User: The target is a bacterial C_GCAxxG_C_C family protein.

Target sequence: MGKVQDAVSAFESGFNCSQAIVRAYGPDYGLSALDSVRVSCGFGGGMRRADTCGAVTGALMVLGLRFGAQDASDTSAKAAVYSKVAEFQSRFESRCDSVACRDLLGCDISTPHGMEHATSNNLFKAVCPKMVEAAAEILEDMC

Starting minibinder: GFSEEEERAYDLLRRIYRRLRSSDNPERRRLAYEIRFLLNLFRYLGDPEALREAAREAYERLRDADIVSYEEVRELSQFLQ

Predicted complex (target, then binder):
Amino acid sequence: MGKVQDAVSAFESGFNCSQAIVRAYGPDYGLSALDSVRVSCGFGGGMRRADTCGAVTGALMVLGLRFGAQDASDTSAKAAVYSKVAEFQSRFESRCDSVACRDLLGCDISTPHGMEHATSNNLFKAVCPKMVEAAAEILEDMC
Amino acid sequence: GFSEEEERAYDLLRRIYRRLRSSDNPERRRLAYEIRFLLNLFRYLGDPEALREAAREAYERLRDADIVSYEEVRELSQFLQ
């Protein structure tokens, strides 16, 4: 049973997309299981504005843990992690057609109308697990 | 699964969606939302009528627009027959 499936199952059990990703991968890089779900919790629902998908922001946090500079003066490590972030987002967009929650769902869940539209058409259960799966698969290929 | 005809239409509408989403024209961006929603109903919820509706919206609203090619308009028209 792989971490991709662990991330998808975590989302299906009630964690948001960002929590699902960081919970599955953060501990490999020294972030406790508890801190993984706490640090990522605010990024669900596209940071509460239907902006960048939580699966994407979760993946970016994991890339930071894996490749990020520990020293503010290390400009080459900073450039390397920014390159990884750009690569991840490019691969995710190529696979899923956008990085933004509102684009991925086809409605703006930051509004009451958009939230009701997504809920009444079961879009969270139909779409979001696939976004978590895609992000996890891309992460595994890049880490 | 989806027929070959449906897969071709889906892939075409995904390409059109990407152009609409990136447009400076707010009307085109609003249409992108509508197309993505319908494509999600088709792809993830198995609703083949949603695919036809997405194709119809694209054809009717974009057939004279510079954002779709003559060949793409023909493909949409053929799918909608």
């Amino acid at each position: 049973m792989g971490k991709v499936q662990d991330a998808v199952s975590a989302f299906e059990s009630g964690f948001n997309c960002s929590q699902a990703i960081v919970r599955a991968y953060g501990p490999d890089y020294g972030l406790s299981a508890l801190d993984s779900v706490r640090v990522s919790c605010g990024f669900g629902g596209g940071m509460r504005r239907a902006d960048t998908c939580g699966a994407v922001t979760g993946a970016l946090m994991v890339l930071g843990l894996r490749f990020g500079a520990q020293d503010a003066s290390d400009t080459s490590a900073k450039a390397a992690v920014y390159s990884k972030v750009a690569e991840f987002q490019s691969r995710f967009e190529s696979r899923c057609d956008s990085v933004a929650c509102r684009d991925l769902l086809g409605c703006d869940i930051s509004t009451p109308h958009g939230m009701e539209h997504a809920t009444s058409n079961n879009l969270f259960k139909a779409v979001c697990p696939k976004m978590v799966e895609a992000a996890a698969e891309i992460l595994e290929d890049m880490c | 699964g989806f027929s070959e005809e449906e897969e071709r239409a889906y892939d075409l509408l995904r390409r059109i969606y990407r152009r609409l989403r990136s447009s400076d024209n707010p009307e085109r961006r609003r249409l992108a939302y509508e197309i993505r929603f319908l494509l999600n109903l088709f792809r993830y919820l198995g609703d083949p009528e949603a695919l036809r509706e997405a194709a119809r919206e694209a054809y009717e609203r974009l057939r004279d627009a510079d954002i779709v090619s003559y060949e793409e308009v023909r493909e949409l028209s053929q799918f909608l027959q």

All effects on binding are predictions drawn from modelled complexes, so neither structures nor outcomes are measured.

What does F37S do in the binder's second helix?

Model: Phe37 rests against the target's His117, Asn121 and Leu123. The swap is predicted to be deleterious. Serine hydrogen-bonds to His117 but gives up the ring's packing, and the binder's Tyr33 and Arg36 lose contact with target Cys107 and Leu104, respectively. It is probably too small to cover this patch.

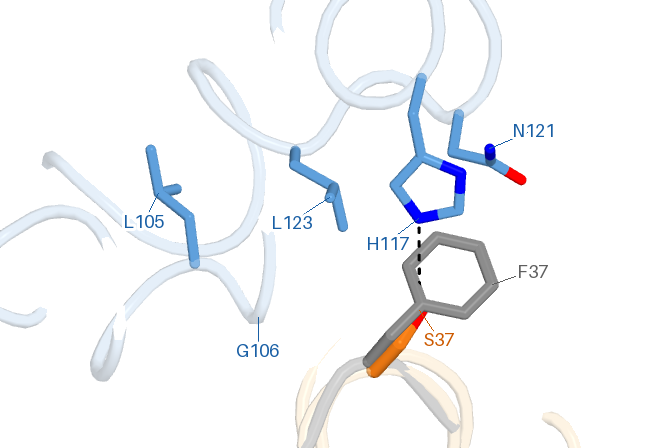
F37S, with the old side chain in gray, the new one in orange and target residues, including His117, Asn121 and Leu123, in blue. Each close-up shows one of several predicted models, with close polar atoms joined by dashes; the text goes by what most predictions agree on, which may be fewer bonds.

User: What about L41F, one turn along?

Model: Leu41 only grazes the target's Asn121 and Leu123. Phenylalanine is predicted to be deleterious here. It settles against Asn121, but binder Tyr33 loses target Cys107, so the added bulk may shift the helix.

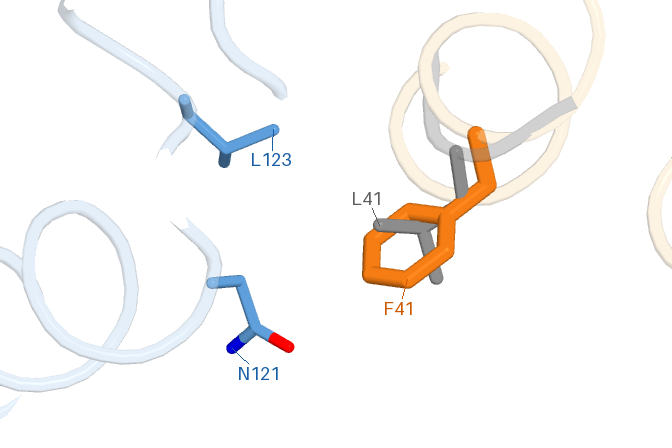
L41F beside target Asn121 and Leu123.

User: And Y17F, in the first helix?

Model: Tyr17 lies against the target's Asp97. This swap is predicted to be beneficial, and the variant becomes the working design. Phe17 touches both Asp97 and target Asp103, and binder Arg14 gains packing against Asp97, although the Tyr33 contact with target Cys107 goes. Without its hydroxyl, the ring may sit more snugly.

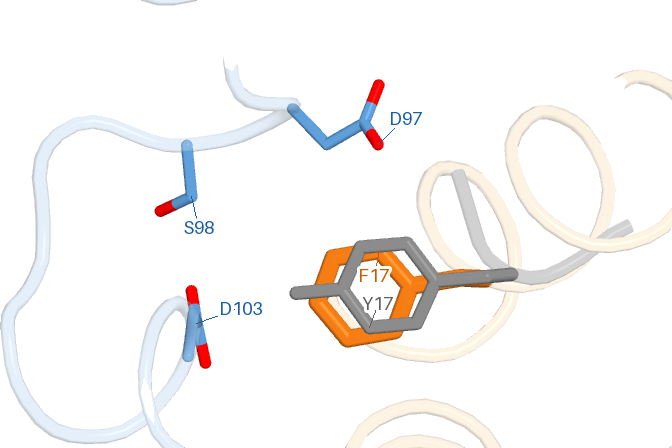
Y17F with target Asp97, Ser98 and Asp103.

User: With Phe17 in place, how does F37N fare?

Model: Phe37 still covers the target's His117, Asn121 and Leu123. Asparagine is predicted to be deleterious. It hydrogen-bonds to His117 and meets target Gly106, but as with serine, a polar contact seems a poor trade for a broad hydrophobic face.

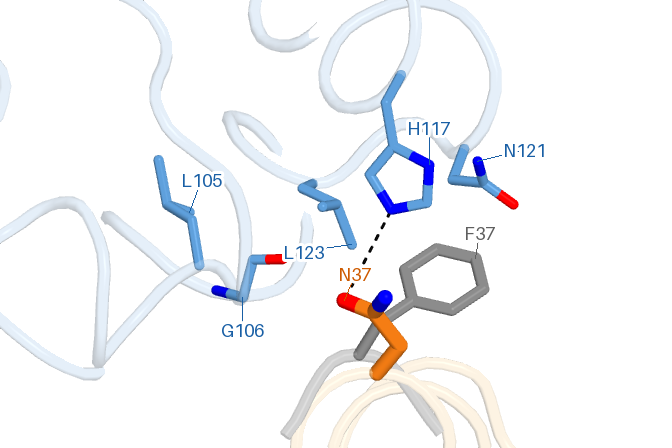
F37N near target Gly106, His117, Asn121 and Leu123.

User: What happens with N40M, in the second helix?

Model: Asn40 hydrogen-bonds to the backbone of target Leu104 and Leu105 and touches Val127. The swap is predicted to be strongly deleterious. The variant cannot be placed reliably on the target, so its contacts are unknown. Methionine lacks the amide behind those bonds, which probably help position the helix.

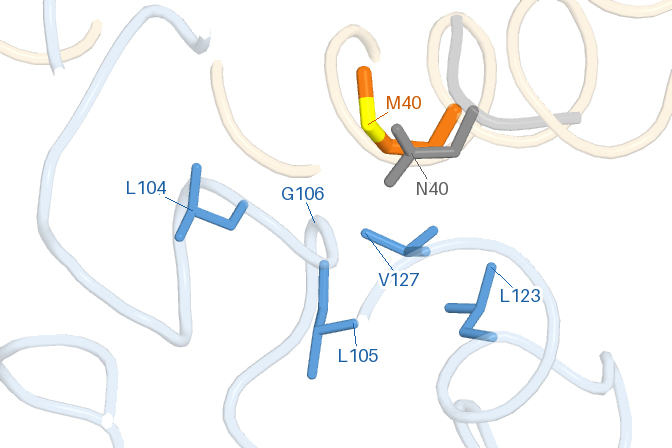
N40M with target Leu104, Leu105 and Val127.

User: How about Y33R, earlier in that helix?

Model: In the working design, Tyr33 leans on the target's Arg102 and hydrogen-bonds to it. Arginine is predicted to be beneficial and is carried forward with Phe17. It lies against target Gly106 instead, a change that does not by itself explain the gain.

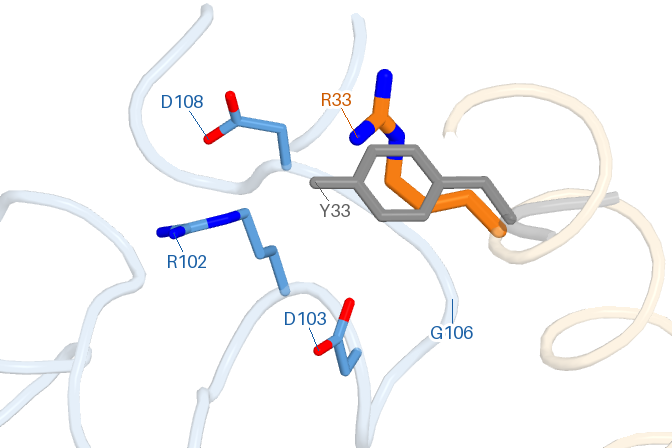
Y33R near target Arg102, Asp103 and Gly106.

User: What does Q78E do in the fourth helix?

Model: Gln78 has no lasting contact with the target. The predicted effect is neutral, and the working design stands. Glutamate also stays clear, presumably too distant for its charge to matter.

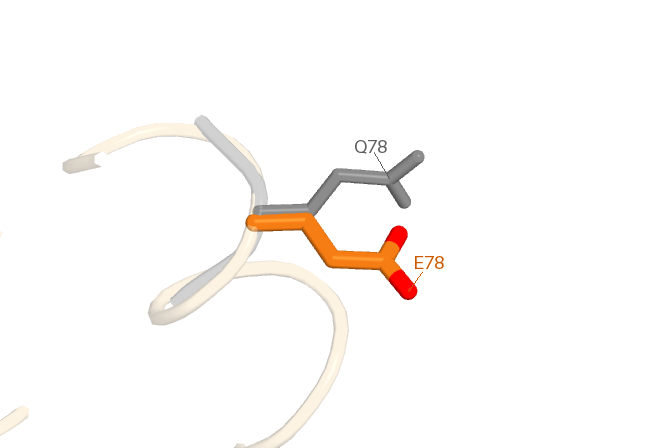
Q78E, with no target residue near enough to draw.

User: And R36V, in the second helix?

Model: Arg36 forms a salt bridge with the target's Asp97 and lies along Leu104 and Gly106. Valine is predicted to be strongly deleterious. It merely brushes target Asp103 and Gly106, and binder Arg21 loses a salt bridge to Asp103. The likely cost is the loss of both reach and positive charge.

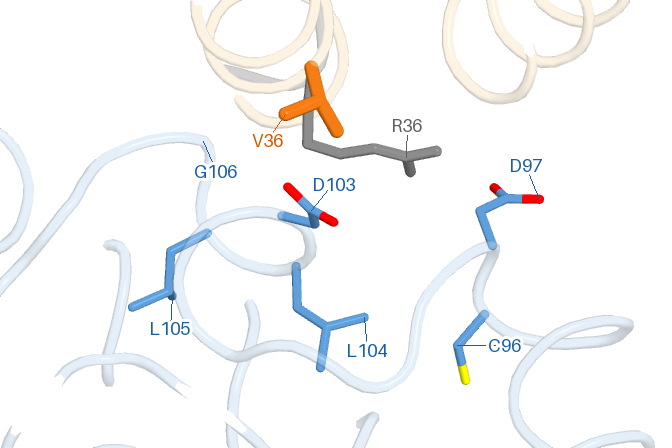
R36V with target Asp97, Asp103, Leu104 and Gly106.

User: What about R14Y, in the first helix?

Model: Arg14 hydrogen-bonds to the backbone of target Arg95, and both presses against Asp97 and pairs with its charge. This variant is predicted to be strongly deleterious. No dependable model of the complex emerges, but a neutral ring cannot supply the salt bridge, which may be an anchor.

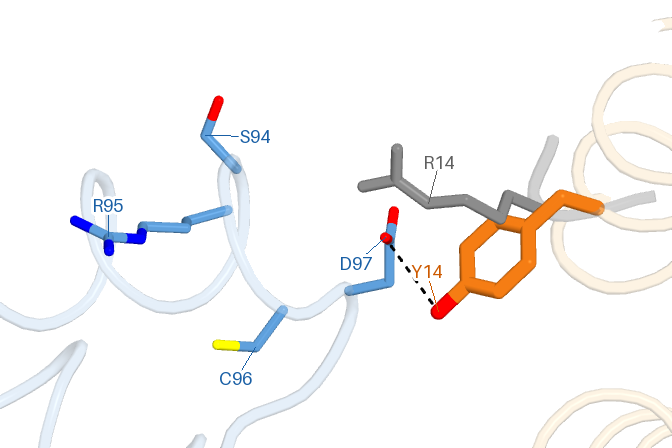
R14Y beside target Arg95 and Asp97.

User: How does R36S fare?

Model: Arg36 bridges to the target's Asp97 while touching Leu104 and Gly106. The prediction for serine is strongly deleterious. It hydrogen-bonds to the backbone of target Asp103, but the bridge and packing vanish. Like valine, it seems too short, and it has no charge to offer.

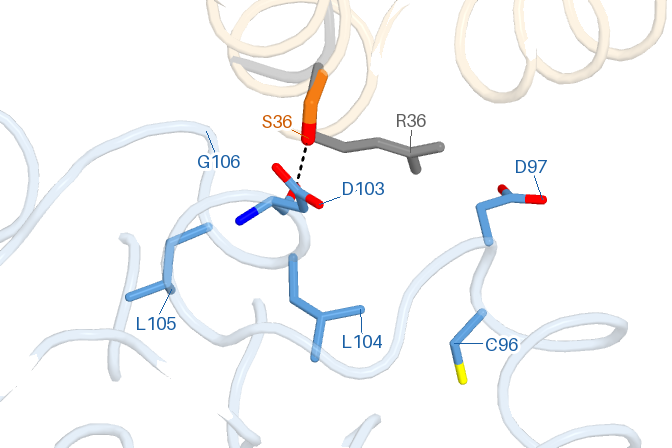
R36S near target Asp97, Asp103 and Leu104.

User: And R36K?

Model: The same Arg36 contacts with target Asp97, Leu104 and Gly106 are in play. Lysine is predicted to be deleterious, though less so than valine or serine. It keeps the salt bridge and touches Leu104 and Gly106, but no longer packs against Asp97. Length and charge appear to do part of the job, with arginine's flat guanidinium group fitting better.

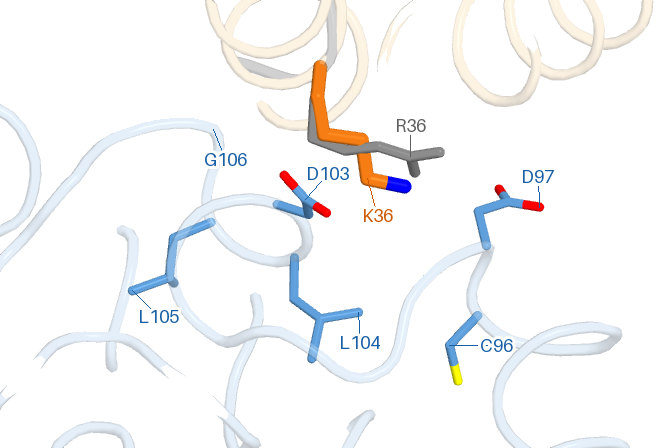
R36K with target Asp97, Leu104 and Gly106.

User: What does F17N do?

Model: Phe17, in the first helix, spans the target's Asp97 and Asp103. Replacing it with asparagine is predicted to be strongly deleterious. Asn17 makes no persistent contact, and binder Arg14 loses its packing against Asp97. Even beside acidic residues a ring seems useful, perhaps filling space and supporting the neighboring arginine.

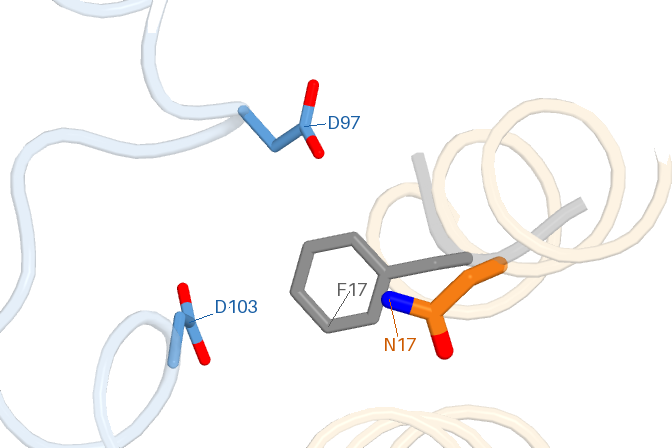
F17N beside target Asp97 and Asp103.

User: How about F37R?

Model: Phe37 now contacts the target's Gly106, His117, Asn121 and Leu123. Arginine is predicted to be strongly deleterious. Only the His117 contact survives, and binder Arg21 loses its salt bridge to target Asp103. Taken with serine and asparagine, this suggests that the patch needs a nonpolar surface as well as size.

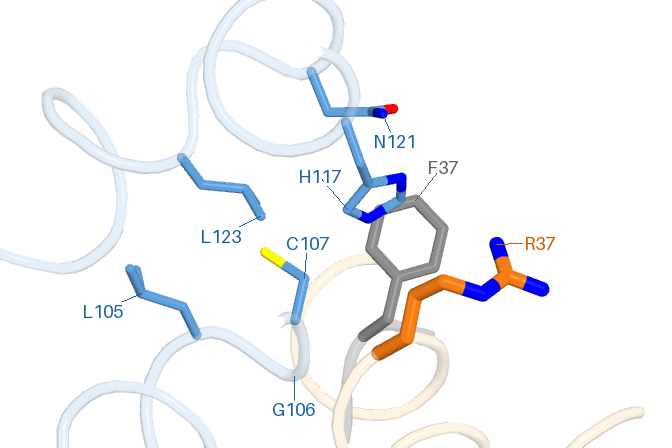
F37R with target Gly106, His117, Asn121 and Leu123.

User: What happens with R19A/S22K/L38N together?

Model: Arg19 and Ser22 are in the first helix and Leu38 is in the second, and none consistently touches the target. The combination is predicted to be beneficial, so all three join the working design. Ala19 and Asn38 stay off the target, while Lys22 just reaches its Glu93. Binder Arg21 trades a hydrogen bond to target Ser98 for one to the Asp97 backbone, but that also occurs in deleterious variants. Attraction between Lys22 and Glu93 may help, though no single swap can be credited.

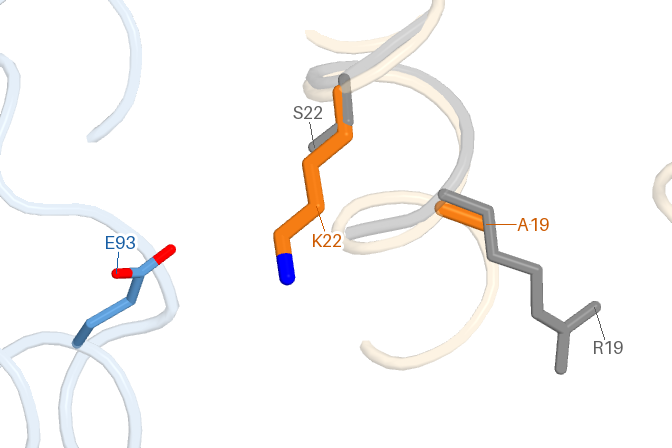
S22K and R19A, with target Glu93.

User: And N25D, in the loop after the first helix?

Model: Asn25 does not engage the target steadily. The swap is predicted to be neutral and is not kept. Aspartate finds no partner there either.

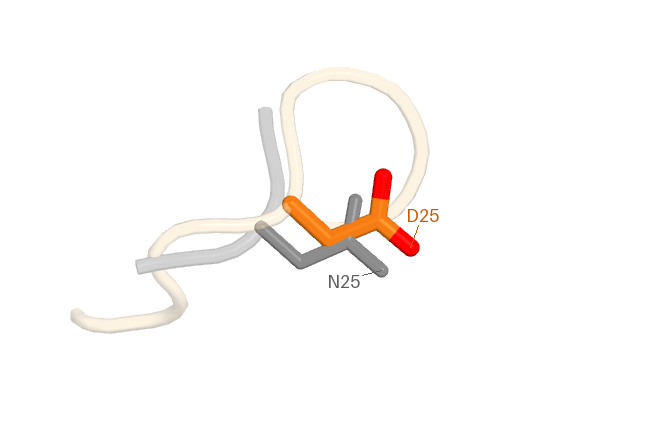
N25D, with no target residue close enough to show.

User: What does Q78E do in this working design?

Model: Gln78 remains away from the interface. Once again the swap is predicted to be neutral. Glutamate gains no stable contact, and glutamine stays.

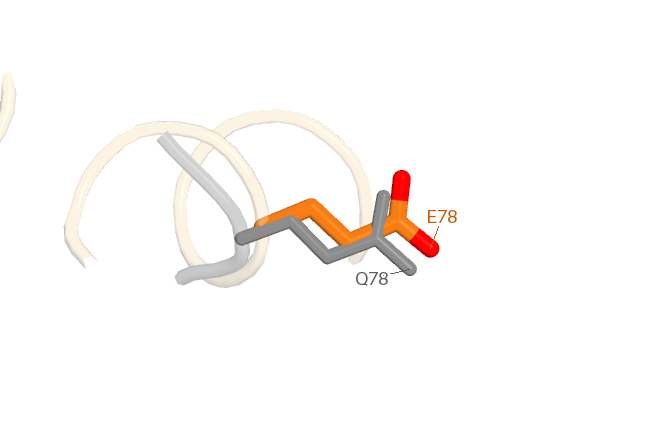
Q78E, without any target residue in drawing range.

User: What about R21L, in the first helix?

Model: Arg21 forms salt bridges with the target's Glu93 and Asp103, hydrogen-bonds to the Asp97 backbone and rests against Ser98 and Asp103. Leucine is predicted to be neutral, leaving the working design unchanged. It retains only the packing against Asp103. The contacts don't explain this tolerance, though exposed salt bridges often add little because water competes for the charges.

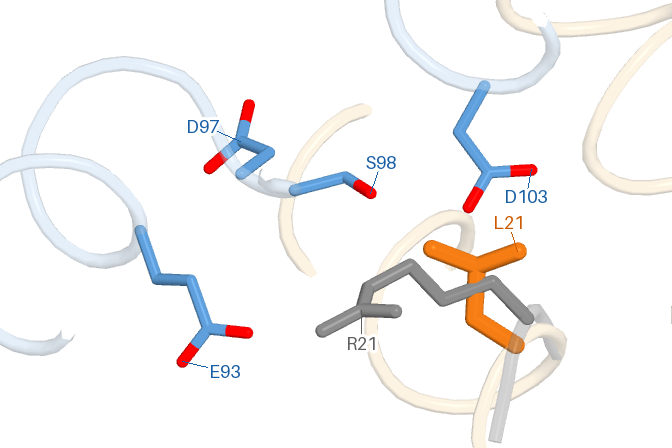
R21L near target Glu93, Asp97, Ser98 and Asp103.

User: How does R33S fare?

Model: Arg33 touches the target's Gly106 and Arg102, close to the latter's positive charge. The outcome is predicted to be neutral, so Arg33 remains. Serine hydrogen-bonds to the Gly106 backbone, and that bond plus relief from repulsion may offset the lost packing. The earlier gain from Y33R therefore probably does not require arginine's charge.

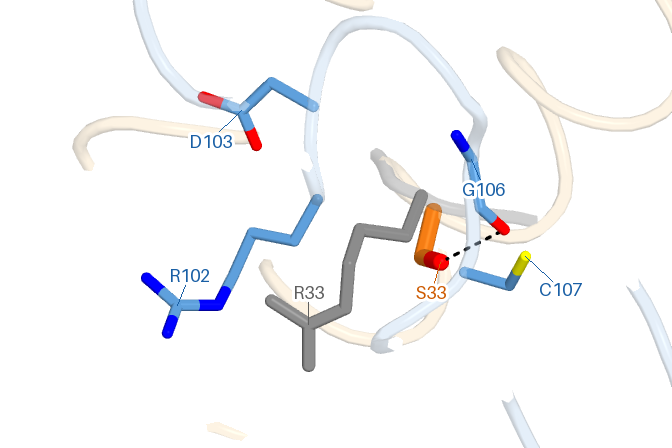
R33S beside target Arg102 and Gly106.

User: Which design comes out best overall?

Model: It is the one carrying Y17F/R19A/S22K/Y33R/L38N. Together these swaps are predicted to be strongly beneficial relative to the start, and the interface is modelled with confidence.

Final sequence: GFSEEEERAYDLLRRIFRALRKSDNPERRRLAREIRFNLNLFRYLGDPEALREAAREAYERLRDADIVSYEEVRELSQFLQ

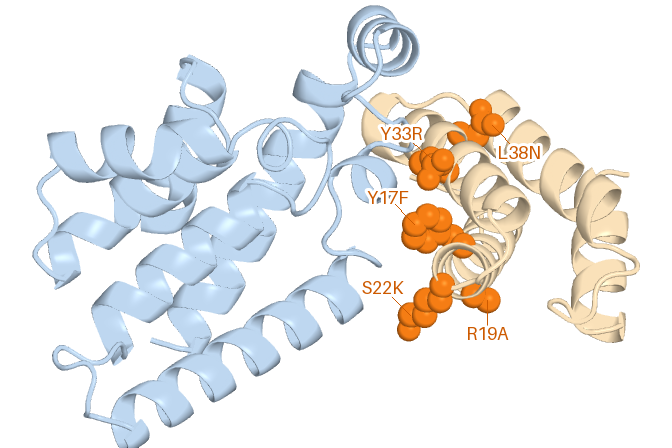
The whole final complex, with the target in pale blue, the binder in pale orange and side chains that differ from the start as orange spheres.

User: What does this target want from a binder?

Model: The predictions favor arginines at binder positions 14 and 36, both reaching the target's Asp97, with phenylalanine at 17 lying across Asp97 and Asp103. They also favor phenylalanine at 37 against target His117, Asn121 and Leu123, and asparagine at 40 to bond with the backbone of target Leu104 and Leu105. The binder's Arg18 pairs with Asp97 too, and its Tyr44 and Leu45 meet the target around Ala126, but no variant tests them.

Binder positions 21 and 33 allow some variety despite their contacts, and 25 and 78 tolerate an acidic residue. Ala19, Lys22 and Asn38 are supported only as a set. The predictions argue against small polar residues at 17 or 37, arginine at 37, tyrosine at 14, methionine at 40 and a bulky ring at 41. At 36 they disfavor short, uncharged side chains, and even lysine is only a partial substitute.